The starting design was a 112-residue nanobody directed against a bacterial anti-sigma factor antagonist.

Target: MEVTTENENGTLIARAGGRIDGTNAAEFENAMQTAIGGTEGAVVLDCEELSYISSAGLRAILRIAKDLNRRAVKFVLCSLSDPIREVFQISGFDKIINIHANRSGAVSAVAS

Starting nanobody: EVQLVESGGGLVQAGGSLRLSCVASGITISNNLMAWYRQPPGNERDWVATITDGFTFYADSVKGRFTVSRDNAKNTLYLQMNSLEPEDTATYYCWDMKHNIWGQGTLVTVSS

Modelled complex:
Amino acid sequence: MEVTTENENGTLIARAGGRIDGTNAAEFENAMQTAIGGTEGAVVLDCEELSYISSAGLRAILRIAKDLNRRAVKFVLCSLSDPIREVFQISGFDKIINIHANRSGAVSAVAS
Amino acid sequence: EVQLVESGGGLVQAGGSLRLSCVASGITISNNLMAWYRQPPGNERDWVATITDGFTFYADSVKGRFTVSRDNAKNTLYLQMNSLEPEDTATYYCWDMKHNIWGQGTLVTVSS
Repeated sequence: MEVTTENENGTLIARAGGRIDGTNAAEFENAMQTAIGGTEGAVVLDCEELSYISSAGLRAILRIAKDLNRRAVKFVLCSLSDPIREVFQISGFDKIINIHANRSGAVSAVAS
Repeated sequence: EVQLVESGGGLVQAGGSLRLSCVASGITISNNLMAWYRQPPGNERDWVATITDGFTFYADSVKGRFTVSRDNAKNTLYLQMNSLEPEDTATYYCWDMKHNIWGQGTLVTVSS
């Protein structure tokens, strides 16, 4: 599991790749929090390279979303593969976090 | 043997309350991401509520009326349903993400 970051016009783009499960969800959350730091711009989590996510991974994302919401920082996801989208749908997760089909749509949605 | 068994369904008048139970056996459900779904007669299953460690969230149609909870000592998931309406009539299922298993369901009928 790897997290890489870039900045696009004040928006932080974090890309998560591989598997997020009980063995590495804490590592994923820590990498995200380090990348986010004290950012005041929006955050996009790009899931194009994400192949698997467990309940521990979903909980890590929820914790990140809660922290960013507390700081009034927009947080959205994008580029879920069909298998990952099904996990988000069956868990009800897609009803509480904004998810976009691709990165350009996500960046546009959070741009002020 | 691994299974989820729902109970607590029945006939109730509109405005009434019921508490559903989902007892797990053969697995431990503490900290698992679990959900309640319902299937109205002749329709597809609809997401109702999800619980994880530290988070609960609900479909808009039940928010404020339904509460999901878990008793780890009894290995049991609950759904408290208040202010029931005829449109809440459905077979209610619990689901466990980790093992991808469903219960057999318990029927709730809300009469007008």

All structures and outcomes here came from computational prediction, and real binding may differ. Residues are numbered sequentially along each chain, without an antibody numbering scheme.

The nanobody spanned two neighboring, largely helical stretches of the target. Along the first, CDR2 residue D53 lay against target R59, and F55 against target L62, R63 and K66, while CDR3 residue M97 met target S54, S55 and L58. Along the second, binder W95 and W102 rested on target I90, W47 on target G92 and K95, and F57 on target G92, F93 and I96. CDR1 residue L33 bridged both stretches through target L58 and S91. Binder Y37 and T50 hydrogen-bonded to the target backbone at I90 and S91, respectively. This design served as the initial reference.

## Candidate 1

L33S/T52Y made the modelled interaction much weaker. Binder L33 had covered target L58 and S91, and T52 had grazed target R59 and L62; the candidate had no reliable predicted placement. Lost hydrophobic contact in CDR1 or crowding by tyrosine in CDR2 could have been responsible.

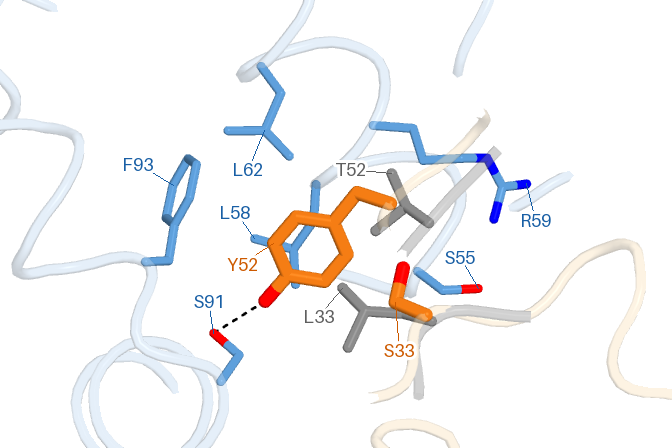
L33S/T52Y near target L58, R59, L62 and S91, with old side chains gray, new ones orange and target residues blue. Here and below, any dashes link polar atoms that lie close in one sampled model; the text goes by what most predictions agree on, which may be fewer bonds.

## Candidate 2

With G54E/F55Y/K98E, the modelled interaction grew stronger. Binder positions 54 and 98 had made no consistent contact. Now E54 formed a salt bridge with target R63, while E98 formed one with target R59 and hydrogen-bonded to target S55. Binder Y55 retained the packing against target L62 and K66. Acidic groups plausibly suited this basic helix, although no substitution was tested separately. The candidate became the reference.

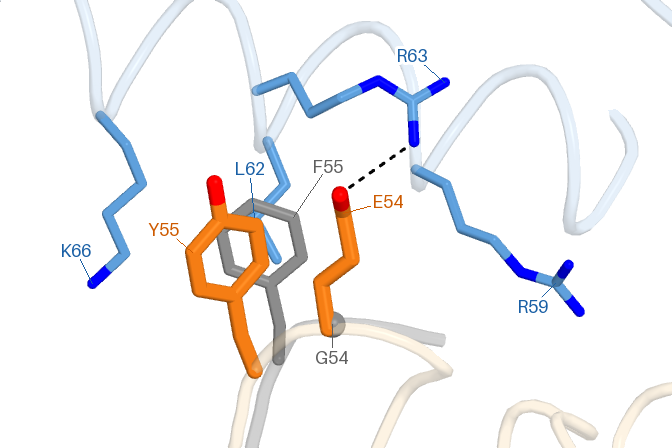
G54E/F55Y beside target R59, L62, R63 and K66.

## Candidate 3

N31G/T52V left the modelled interaction essentially unchanged. Binder position 31 lost its backbone hydrogen bond to target R59, and V52 only brushed the helix. Binder L33 gained a backbone hydrogen bond to target S55, but the E54 and E98 salt bridges disappeared. Gains and losses may have cancelled, and the reference was retained.

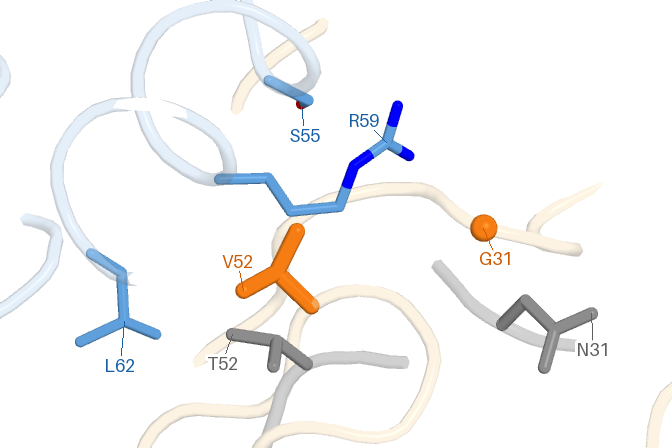
N31G/T52V with target S55, R59 and L62.

## Candidate 4

D53F/F57L was computed to be strongly unfavorable. In the reference, binder D53 had lightly touched target R59 and R63, and F57 had lain across target G92, F93 and I96. The candidate could not be positioned with confidence, so its contacts offered no explanation.

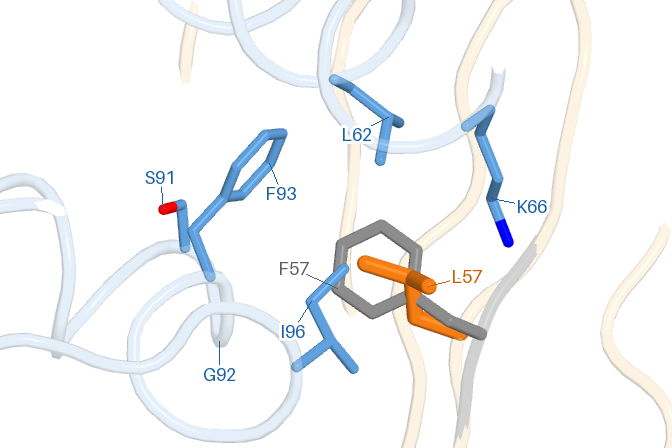
F57L laid onto the earlier design's pose, near target G92, F93 and I96.

## Candidate 5

N31G/N32H/F57L weakened the modelled interaction. Binder G31 and H32 only skimmed the target, without the former backbone hydrogen bond from N31 to target R59. Binder L57 kept target F93 and I96 but no longer reached G92, and the salt bridge from binder E98 to target R59 was lost. Any of these losses might have contributed.

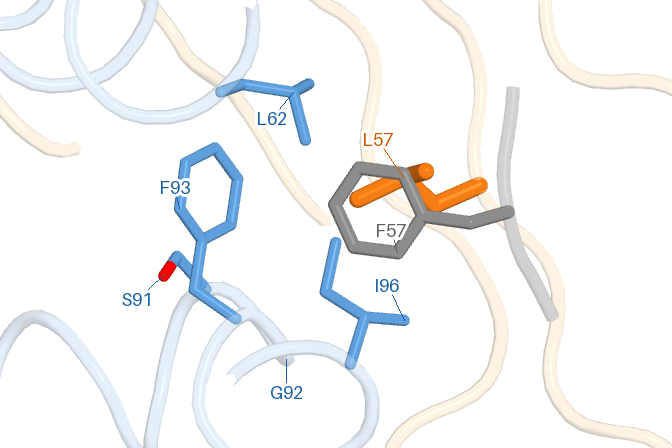
F57L with target L62, G92, F93 and I96.

## Candidate 6

F57L alone was computed to be markedly unfavorable. The leucine stayed on target F93 and I96 and exchanged target G92 for L62, while binder E98 again lost its salt bridge. Replacing a flat ring with a smaller, branched group may have shifted the fit in this background, although the contact changes seemed modest for so large an effect.

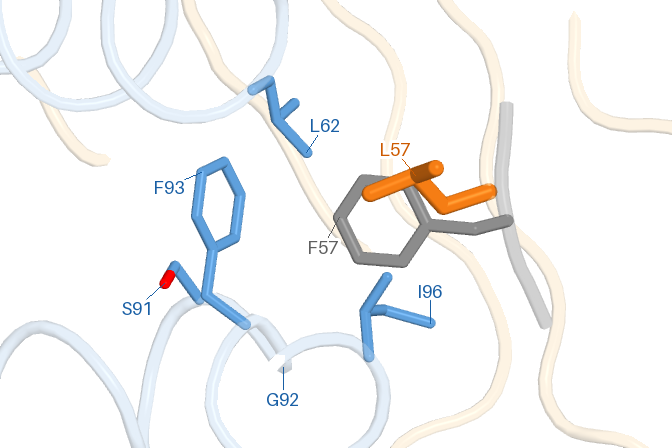
F57L among target L62, G92, F93 and I96.

## Candidate 7

D53F alone gave a much weaker modelled interaction. The phenylalanine packed against target R59, which the aspartate had only grazed. That arginine lost its bonds to binder N31 and E98 and paired with E54 instead, while binder F57 left target G92. The rearrangement may have cost more than the ring contributed in this setting.

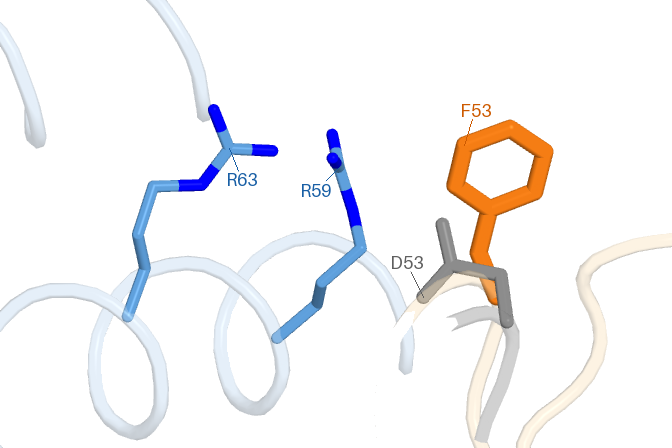
D53F next to target R59 and R63.

## Candidate 8

T52V/F57L strengthened the modelled interaction. Binder T52 had scarcely reached target L62, whereas V52 packed against target R59, as did binder D53. Binder L57 met target L62, F93 and I96, and L33 gained a backbone hydrogen bond to target S55 and contact with S91. Binder N31 and E98 lost their bonds to target R59.

Comparison with candidate 6 showed that V52 turned an unfavorable leucine into part of a favorable pair, perhaps because replacing a hydroxyl with a methyl let CDR2 settle differently. Both substitutions entered the reference.

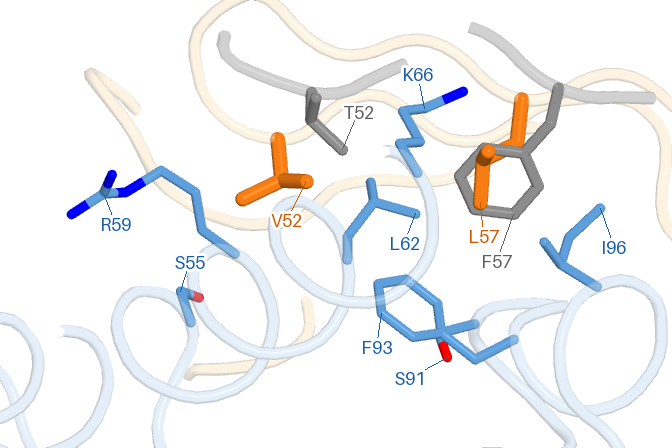
T52V/F57L with target R59, L62, F93 and I96.

## Candidate 9

The modelled interaction became weaker with N32S/D53A/Y55W. Binder position 32 remained marginal. A53 still touched target R59 but could not form the salt bridge that D53 made in the current reference. W55 lacked the tyrosine's hydrogen bond to target R63 and its contact with R59. The loss of polar partners for these arginines was a plausible cause.

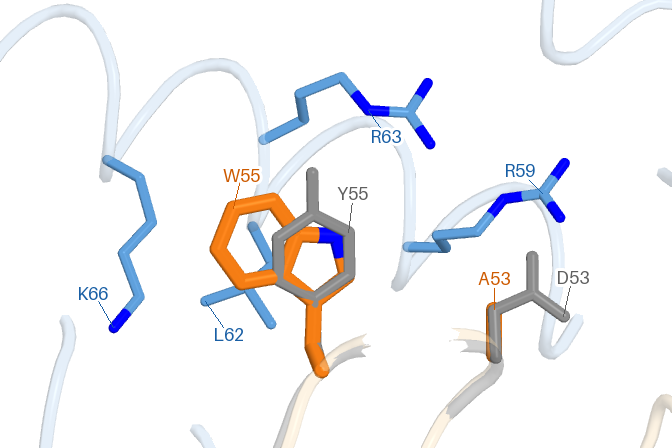
D53A/Y55W alongside target R59, L62, R63 and K66.

## Candidate 10

V52I was computed to be unfavorable. Isoleucine packed against target R59 as valine had, but binder L33 and E98 each lost a hydrogen bond to target S55, and binder Y55 left R59. The extra carbon may have nudged neighboring loops out of position.

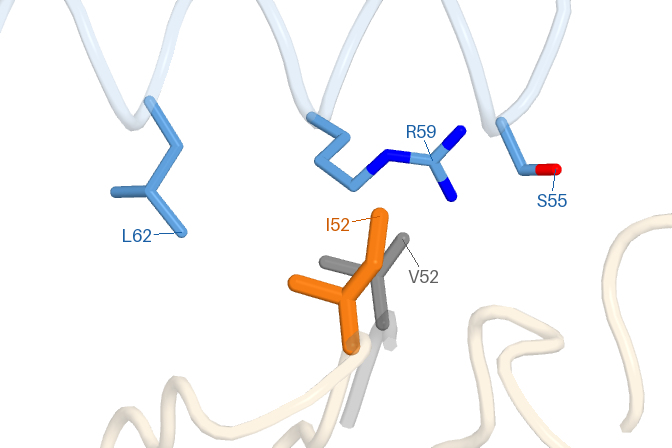
V52I near target S55, R59 and L62.

## Candidate 11

For Y55E/W95L/E98L, the modelled interaction was far weaker. Binder Y55 had lain along the basic helix, W95 had covered target I90 and S91, and E98 had hydrogen-bonded to target S55. No dependable binding arrangement emerged, and with all these sites altered together the cause could not be assigned.

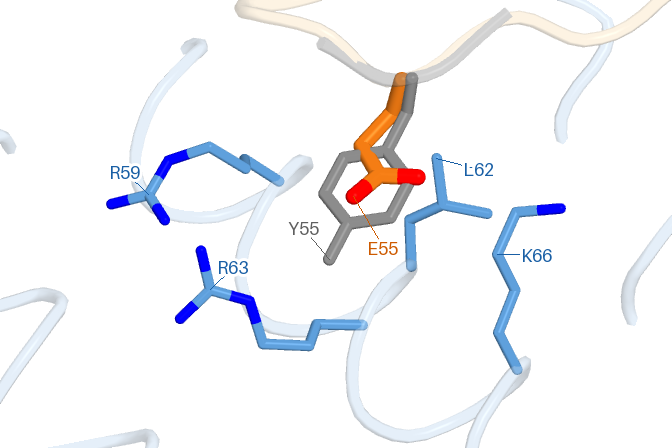
Y55E laid onto the earlier design's pose, near target R59, L62, R63 and K66.

## Candidate 12

Y55W on its own sharply weakened the modelled interaction. Tryptophan touched the same target residues as tyrosine (R59, L62, R63 and K66) but made no hydrogen bond to R63, and binder W102 lost contact with target I90. The larger ring may have tilted the nanobody while serving the charged surface less well.

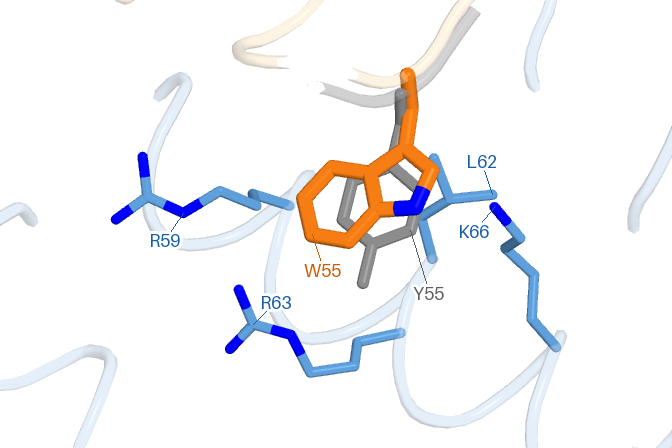
Y55W against target R59, L62, R63 and K66.

## Candidate 13

Y55E on its own was computed to be favorable. The glutamate gave up the tyrosine's hydrogen bond to target R63 but still packed against target L62 and R63, and it formed a salt bridge with target K66. Binder T56 gained a backbone hydrogen bond to that lysine, E54 a salt bridge with target R59, and V52 contact with target S55.

Complementary charge apparently mattered more here than aromatic bulk, which also suggested that W95L, E98L or both had undermined candidate 11. Y55E was carried forward.

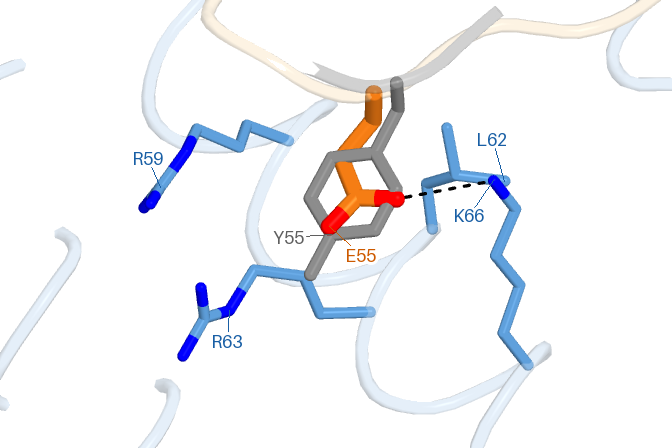
Y55E facing target R59, L62, R63 and K66.

## Candidate 14

T50E left the modelled interaction much weaker. The threonine's hydrogen bond to the backbone of target S91 gave way to glutamate packing against target F93. Binder W47 lost contact with target S91, and E54 lost its salt bridges. Unlike the basic helix, this site probably offered little to compensate a partly buried charge.

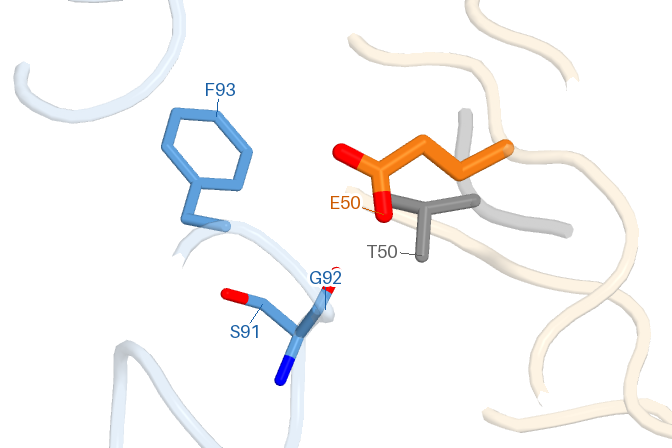
T50E with target S91, G92 and F93.

## Candidate 15

L57V was computed to be unfavorable. Valine touched target L62 and I96 but no longer met F93, and binder L33 and E98 each lost a hydrogen bond to target S55. The shorter side chain probably filled this hydrophobic patch less completely.

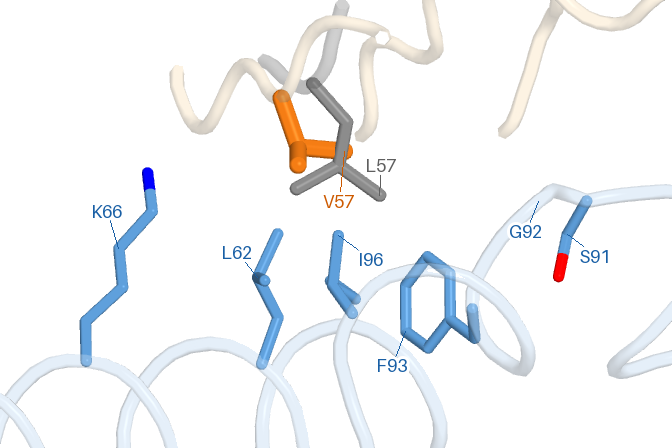
L57V near target L62, F93 and I96.

## Candidate 16

L33A/T50I/M97G greatly weakened the modelled interaction. Binder L33 and M97 had both packed against target L58 and nearby residues, and T50 had bonded to the backbone of target S91. The prediction gave no trustworthy complex, consistent with removing central hydrophobic bulk and a hydrogen-bonding hydroxyl at once.

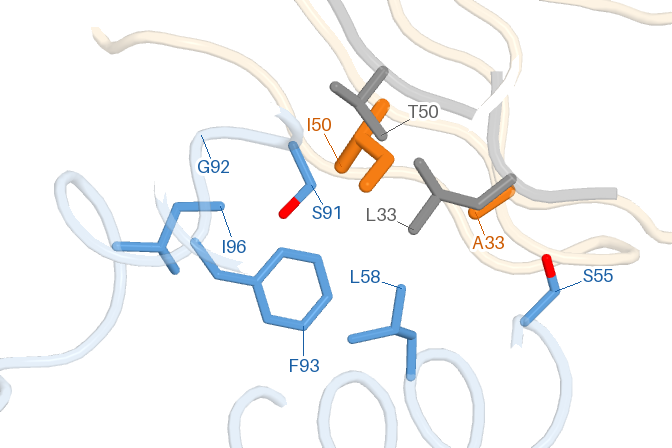
L33A/T50I with target S55, L58, S91 and F93.

## Candidate 17

L33G was computed to be highly unfavorable. Leucine had packed against target L58, S91 and F93 and made a backbone hydrogen bond to target S55; glycine merely brushed S55. Binder E54, M97 and E98 also lost contacts. As candidates 1 and 16 had hinted, the leucine appeared to anchor the middle of the interface.

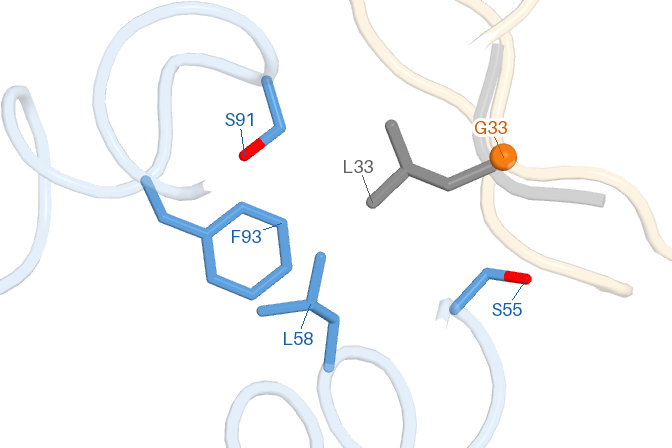
L33G among target S55, L58, S91 and F93.

## Candidate 18

With N32Y, the modelled interaction became weaker. Both asparagine and tyrosine made only glancing contact with target S55, and nothing changed elsewhere, so the contacts did not account for the result.

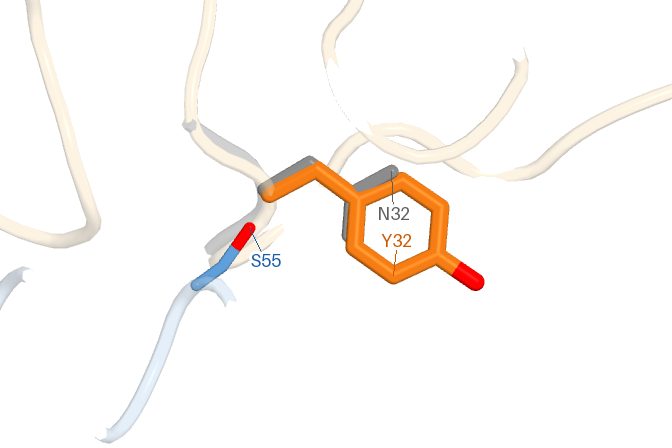
N32Y beside target S55.

## Candidate 19

D53F, applied to the current reference, made the modelled interaction stronger. The aspartate's salt bridge with target R59 was lost, but the ring packed against target S55, A56 and R59 without disturbing other contacts.

The same substitution had been strongly unfavorable in candidate 7, before T52V, F57L and Y55E were present. With binder E54 already pairing with target R59, the aspartate may have become dispensable, and the ring could cover more of the helix. The candidate became the reference.

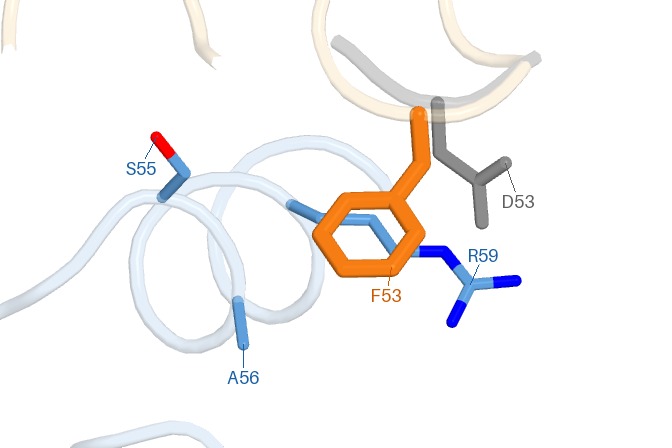
D53F with target S55, A56 and R59.

## Resulting design and target preferences

Candidate 19 was the best design overall, with a confidently predicted interface and a far stronger modelled interaction than the starting nanobody. It differed from the start by T52V/D53F/G54E/F55E/F57L/K98E.

Final nanobody: EVQLVESGGGLVQAGGSLRLSCVASGITISNNLMAWYRQPPGNERDWVATIVFEETLYADSVKGRFTVSRDNAKNTLYLQMNSLEPEDTATYYCWDMEHNIWGQGTLVTVSS

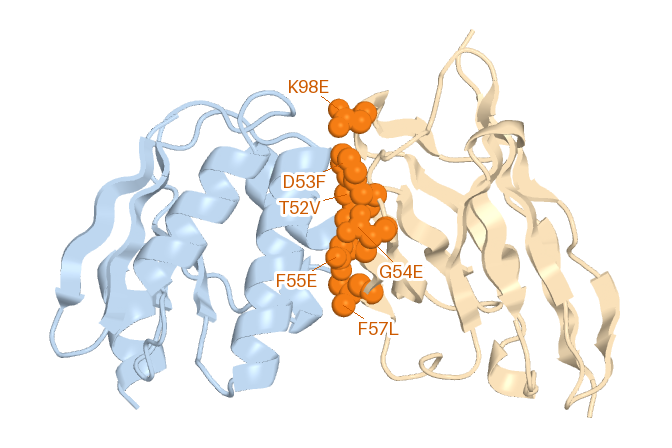
The final complex, with the target pale blue, the binder pale orange and side chains that differ from the start as orange spheres.

The predictions favored a hydrophobic center flanked by acidic groups. Binder E54 and E55 matched target R59, R63 and K66, and E98 hydrogen-bonded to target S55. Leucine at binder position 33 covered target L58, S91 and F93, and a short hydroxyl side chain at 50 suited the backbone of target S91. Binder Y37, W47, W95, M97 and W102 completed the contact around target L58 and I90 to K95, although none was varied alone.

In CDR2, the predictions preferred valine at 52 together with leucine at 57, the latter covering target F93 and I96. Phenylalanine at 53 was favored only once the surrounding loop had changed. They argued against shrinking binder L33, placing glutamate at 50, enlarging V52, shortening L57, or adding a bulky ring at 32 or tryptophan at 55. Substitutions at 53 and 57 were best judged together with their neighbors, since their computed effects reversed with context.